# Side-chain swaps in a minibinder for Mini-ribonuclease 3

The target is Mini-ribonuclease 3 from Coprobacillaceae.

Target sequence: MRPELINAGVLAYLGDSVLEVMVRDYLVKESELVKPNDFQKEAIKYVSASFHARFMHDMISEGFFTETEVGIYKRGRNTKGGKNESLEHMHSTGFEAIIGTLYLQKDYERLKIIFDRYKKYVSDK

Starting binder sequence: NMIERVRNDLYKLAEEYEGAKEKKEQYRYVKEIVKILKKEGIPDNITEMVEDFLTNLLEDPTNKFPEIASPSFVDFLVDSIRDLVEQQAQ

This is the structural model for those sequences.
């Protein structure tokens, strides 16, 4: 599968689900939470478009992402959205496009590196 | 062009506000950004998206204002605006 030939919005569509799975897996395995509703509430922090946008800005500034990943992010960021789309969702789509791309490439090692950095980013806030 | 005039104006504004410690002053920074965007002809819907975004950032205690008023963040914001303007032109 050649992700560069896939619409970036479709890559983000996949990446949204992949990220959700990684967040839920992490919370089930490593949190002290018990009630299903508490898992739901905690997961919202990690799938927040605001945190995605902030993470992307900060990590690009630090040189964390490769040139290829930044290019994918920009394609996802530029995907035409609906009338109610916010700046946060624009950037969240870019982040999710990276996640979706790496998943299609089966680059699980890079996905783990990014997710470990992201969960540290969110928990340090 | 319009986008580069916005960028240059926002660099100057960010420099003016980089030392702002009071919330009142930080919200004034957002309002001045909105004025610049309107003056330069950025569509109202995009200007509103920018205002909402910046307001949400100021209301989140995990954010630090000097980062929001940095040249790096100005570039981030302006690039977002450019992309939105280009999307509407298509």
């Amino acid at each position: 599968m050649r992700p560069e030939l896939i619409n970036a919005g479709v890559l983000a569509y996949l990446g949204d689900s992949v990220l959700e799975v990684m967040v839920r897996d992490y919370l089930v395995k490593e949190s002290e939470l018990v009630k299903p509703n508490d898992f739901q509430k905690e997961a919202i922090k990690y799938v927040s478009a605001s945190f995605h946008a902030r993470f992307m800005h900060d990590m690009i500034s630090e040189g964390f992402f490769t040139e290829t990943e930044v290019g994918i992010y920009k394609r996802g960021r530029n995907t035409k959205g609906g009338k109610n789309e916010s700046l946060e969702h624009m950037h969240s789509t870019g982040f999710e496009a990276i996640i979706g791309t790496l998943y299609l490439q089966k680059d699980y090692e890079r996905l783990k590196i990014i997710f470990d950095r992201y969960k540290k980013y969110v928990s340090d806030k | 062009n319009m986008i580069e005039r916005v960028r240059n104006d926002l660099y100057k504004l960010a420099e003016e506000y980089e030392g702002a410690k009071e919330k009142k002053e930080q919200y004034r920074y957002v309002k001045e950004i909105v004025k610049i965007l309107k003056k330069e002809g950025i569509p109202d819907n995009i200007t509103e998206m920018v205002e909402d975004f910046l307001t949400n950032l100021l209301e989140d205690p995990t954010n630090k204002f000097p980062e929001i008023a940095s040249p790096s963040f100005v570039d981030f914001l302006v690039d977002s605006i450019r992309d939105l303007v280009e999307q509407q032109a298509q």

All structures and binding effects described here come from computation, not from experiment.

## Design 1: N56->S

Swapping N56->S in the binder's third helix is predicted to diminish binding. Both asparagine and the shorter serine hydrogen-bond to target E88, so the contacts alone do not explain the loss. The starting binder remains the parent, the best design so far and the base for the next swap.

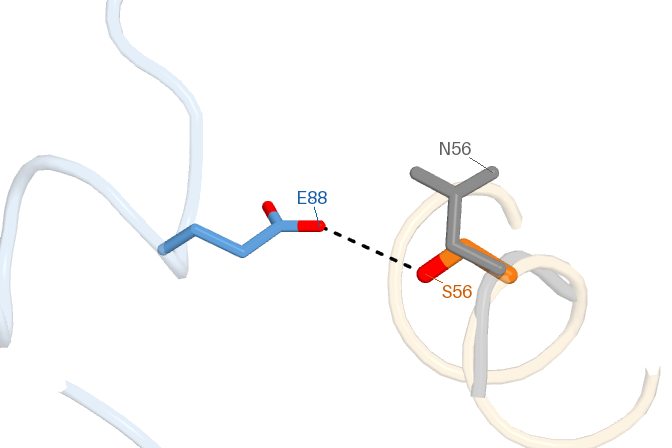
N56->S beside target E88, with the old side chain in gray, the new one in orange and target residues in blue. Each close-up shows one of several predicted models, with close polar atoms joined by dashes; some don't hold up in repeat predictions, and the text doesn't count them.

## Design 2: P66->S

With the loop swap P66->S, the modelled interface improves. Neither residue makes lasting contact with the target, but binder S72 gains a hydrogen bond to target H57. Removing proline's backbone constraint may let the neighboring fourth helix settle differently. This design becomes the parent.

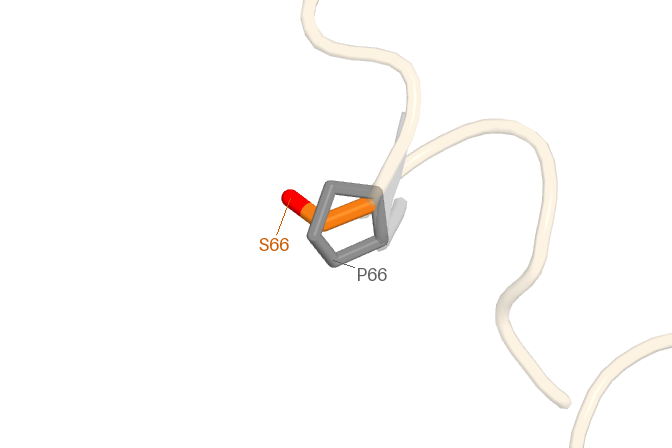
P66->S, with no target residue near enough to be drawn.

## Design 3: F53->Y

F53->Y, in the third helix, gives a predicted loss. Tyrosine rests against target L87 and E88 just as phenylalanine does. Its hydroxyl finds no hydrogen-bond partner on the target, and may be costly to bury. The parent keeps F53.

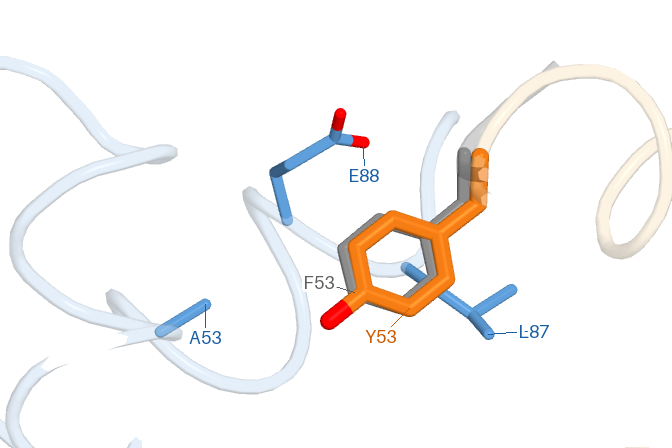
F53->Y with target A53, L87 and E88.

## Design 4: Q87->D

Q87->D, near the end of the fourth helix, is predicted to be very harmful. The parent's glutamine hydrogen-bonds to the backbone of target N78 and touches N78 and K80. With aspartate, the binder can no longer be placed reliably. Aspartate is shorter and cannot donate a hydrogen bond, either of which could matter. Q87 stays.

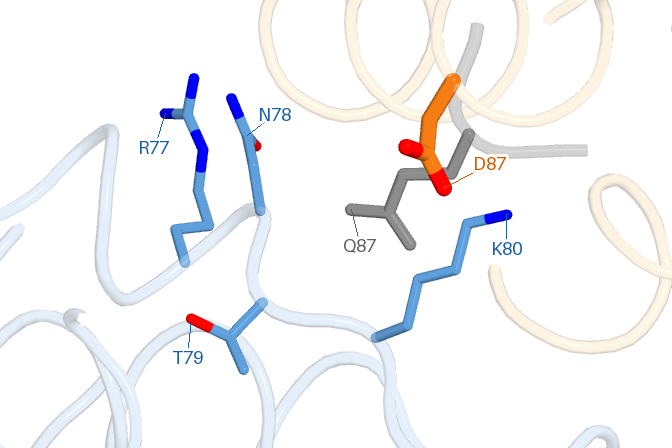
Q87->D with target R77, N78, T79 and K80.

## Design 5: L84->E

The modelled interface deteriorates sharply with L84->E. In the parent, this fourth-helix leucine lies against target L87 and M90, while the variant has no dependable bound structure. A charge probably fares badly against these greasy side chains. The swap is dropped.

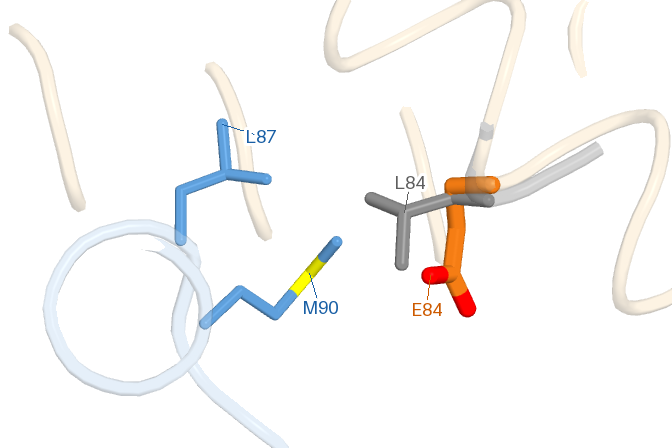
L84->E with target L87 and M90.

## Design 6: L57->Y and F76->L

Together, L57->Y and F76->L bring a large predicted loss. Binder L57, in the third helix, leans on target R54, and F76, in the fourth, contacts target H57 and H91. The variant's placement is uncertain. Extra bulk at 57 or the missing ring at 76 could be responsible, and neither swap is kept.

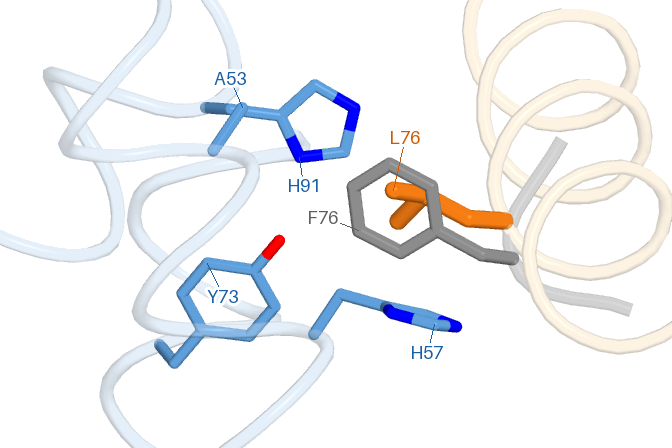
F76->L with target A53, H57, Y73 and H91.

## Design 7: S80->D

S80->D, in the fourth helix, is predicted to boost binding. Serine touches target M90 and hydrogen-bonds to H91. Aspartate keeps that bond and adds a salt bridge to target R77, a plausible source of the gain.

Elsewhere, binder F53 reaches target A53, the backbone of binder T62 bonds to target R54, and binder D83 bonds to target N78, while binder V50 leaves target L87. This is the new parent.

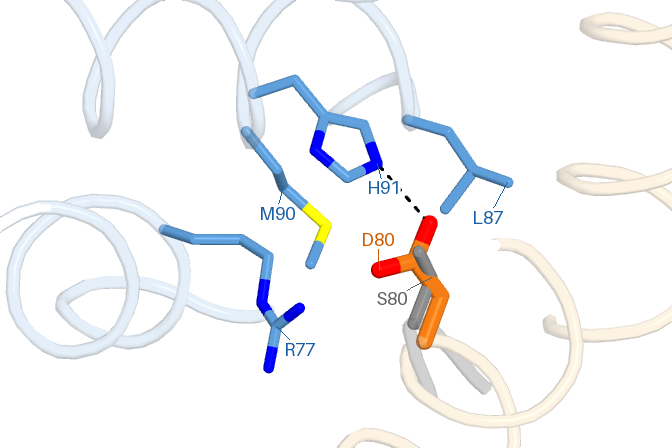
S80->D with target R77, L87, M90 and H91.

## Design 8: F53->I

The modelled interaction gets much weaker with F53->I. Phenylalanine spans target A53, L87 and E88, whereas isoleucine yields no trustworthy complex. Since tyrosine also loses ground, this site seems to need a flat, nonpolar ring. F53 is retained.

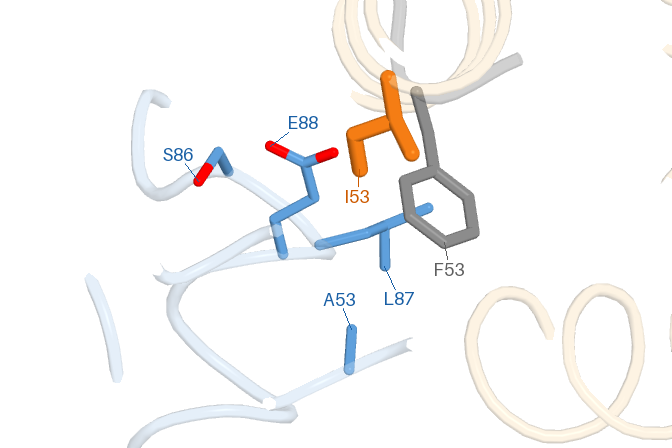
F53->I with target A53, S86, L87 and E88.

## Design 9: D60->E and D80->T

Combining D60->E and D80->T produces a predicted gain. In the binder's loop, the longer glutamate preserves the salt bridge to target R54 and adds a hydrogen bond to target S50. Threonine at 80 gives up the bridge to target R77 and the bond to H91, resting against H91 instead.

Binder E67 now pairs with target R54, and binder T62 and F76 reach target F51 and M56, respectively. Binder N63 loses hold of R54, and binder R82 is no longer close to the like-charged target R77. Neither swap can be credited alone, and both pass into the parent.

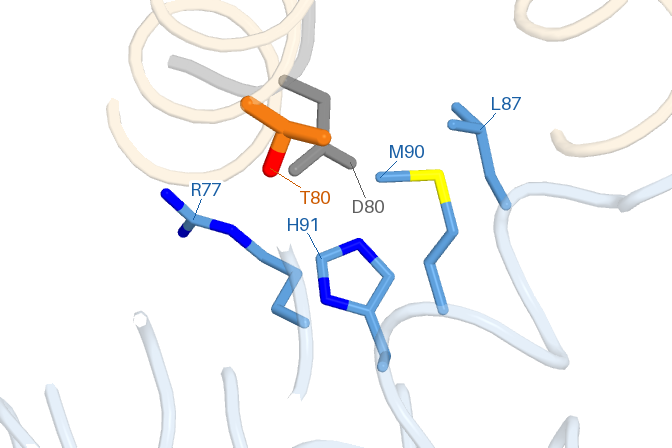
D80->T with target R77, L87, M90 and H91.

## Design 10: F76->Q

F76->Q is predicted to diminish binding greatly. The parent's ring lies against target M56, H57 and H91, and without it no convincing arrangement emerges. A flexible, polar glutamine probably cannot replace that broad surface. The parent is unchanged.

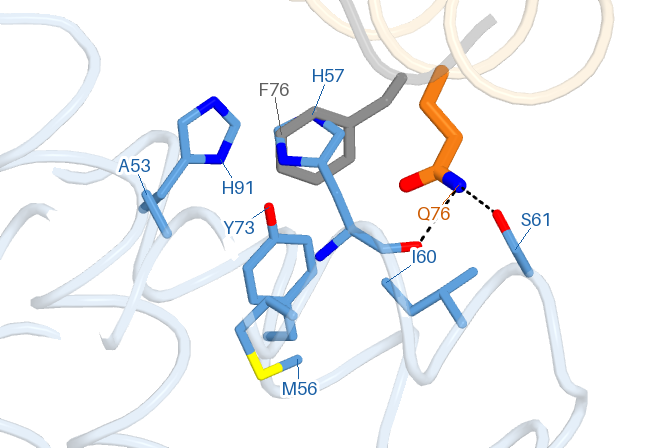
F76->Q with target A53, M56, H57, I60, S61, Y73 and H91.

## Design 11: N56->S

On the current parent, N56->S causes a large predicted loss. The hydrogen bond to target E88 survives again, but binder E60 and E67 lose their salt bridges to target R54, and binder T62 leaves target F51. The shorter side chain may shift how the binder sits, at the loop's expense. N56 stays.

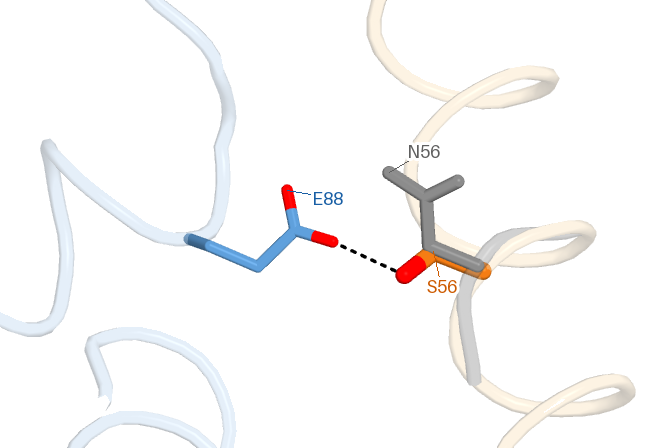
N56->S with target E88.

## Design 12: M49->L

With M49->L in the third helix, the modelled interaction gets weaker. Both side chains touch target L87, though binder T62 loses contact with target F51. Unbranched methionine may fit better, but the contacts give no clear reason. The swap is discarded.

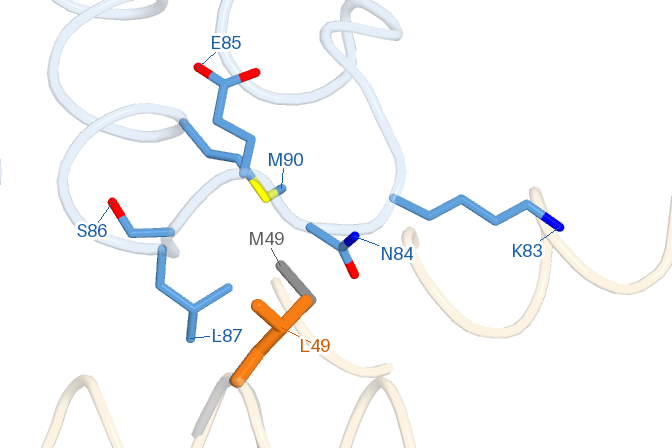
M49->L with target K83, N84, E85, S86, L87 and M90.

## Design 13: M49->L and F73->W

Pairing M49->L with F73->W is predicted to be harmful. Leucine still meets target L87. Tryptophan, in the fourth helix, keeps phenylalanine's contact and backbone hydrogen bond with target H57 and adds another bond to it. However, binder T62 leaves target F51, and binder E67 loses its bridge to target R54.

M49->L is unfavorable by itself, so tryptophan is not necessarily at fault. Neither swap is carried forward.

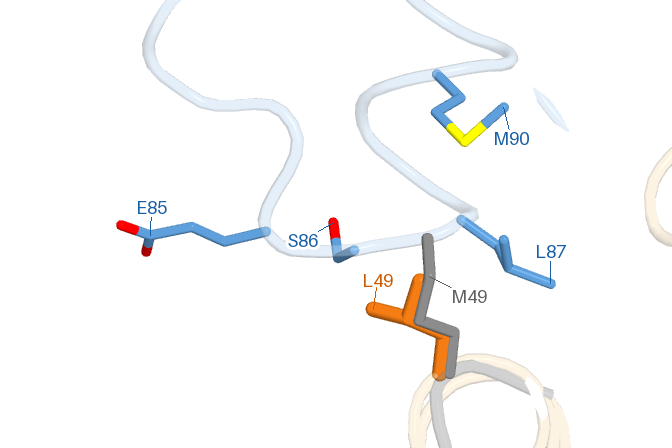
M49->L with target E85, S86, L87 and M90.

## Design 14: N63->V

The loop swap N63->V is predicted to be helpful. The parent's asparagine has no persistent partner on the target, whereas valine nestles against target R54, perhaps along the arginine's hydrocarbon stem. The gain comes even though binder T62 loses target F51, which suggests that this contact is dispensable. This design becomes the parent.

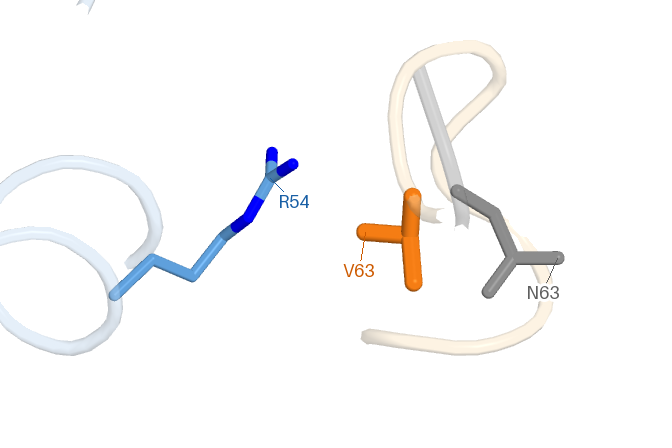
N63->V with target R54.

## Design 15: V63->D

With V63->D, the modelled interface deteriorates badly. An acid might seem a natural partner for target R54, yet aspartate makes no stable contact where valine did. Binder T62 loses its backbone bond to R54, and binder K64 moves against that arginine, bringing positive charges together. The loop appears to rearrange unfavorably, and V63 stays.

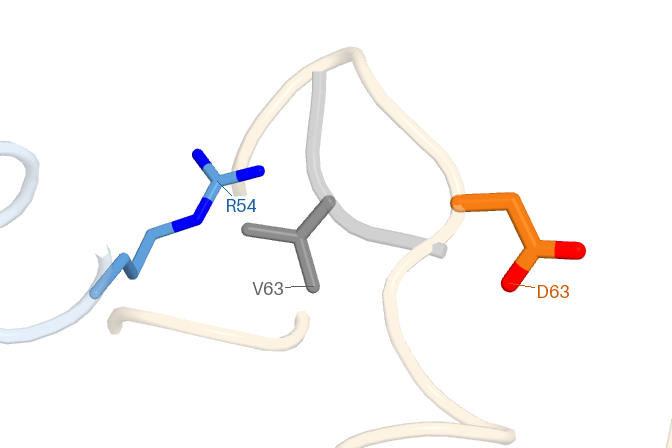
V63->D with target R54.

## Design 16: F53->H and F76->I

F53->H with F76->I results in a large predicted loss. In the parent, F53 covers target A53, L87 and E88, and F76 covers target M56, H57 and H91. No reliable binding geometry is found for the variant. Histidine is smaller and more polar, and isoleucine lacks a ring, but their effects cannot be separated. Both swaps are dropped.

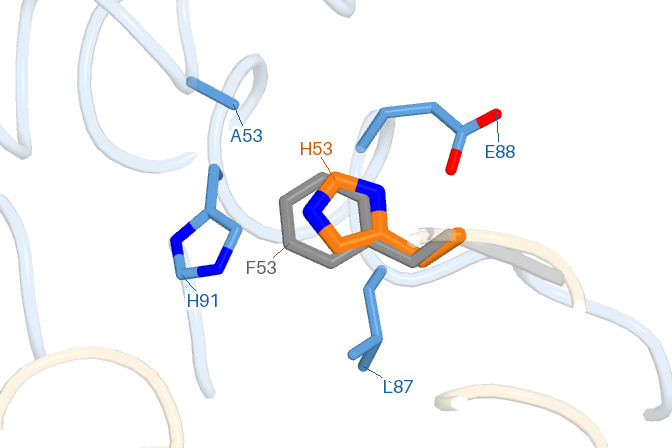
F53->H with target A53, L87, E88 and H91, with the variant overlaid on the parent's pose.

## What the predictions favor

The best overall is design 14, which differs from the start by D60->E, N63->V, P66->S and S80->T. Its interface is modelled with confidence, and its predicted binding is far better than the starting binder's.

Final binder sequence: NMIERVRNDLYKLAEEYEGAKEKKEQYRYVKEIVKILKKEGIPDNITEMVEDFLTNLLEEPTVKFSEIASPSFVDFLVDTIRDLVEQQAQ

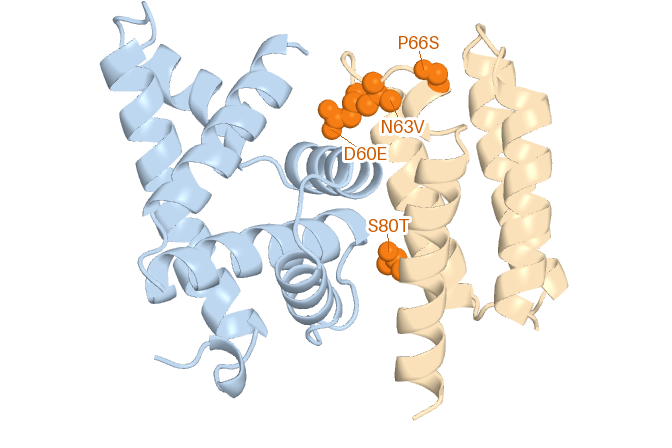
The whole final complex, with the target in pale blue, the binder in pale orange and side chains that differ from the start as orange spheres.

The predictions favor a nonpolar core on the binder's third and fourth helices. F53 covers target A53, L87 and E88, and F76 covers target M56, H57 and H91. Every design replacing either phenylalanine fares worse. Beside them, M49 meets target L87, and L84 meets target M90.

Around this core, the models prefer N56 for target E88 and Q87 for the backbone of target N78 over the shorter residues tried. Binder D83 pairs with target R77, and binder S72 and F73 engage target H57. Position 80 accepts aspartate or, alongside E60, threonine next to target H91.

Target R54 appears to anchor the binder's loop, taking hydrogen bonds from T62, a salt bridge from E67 and nonpolar contact from V63 and nearby L57. Binder E60 bonds to target S50, and serine is favored over proline at 66.

The predictions argue against acids at binder positions 63, 84 and 87, serine at 56, leucine at 49, and any loss of the rings at 53 and 76.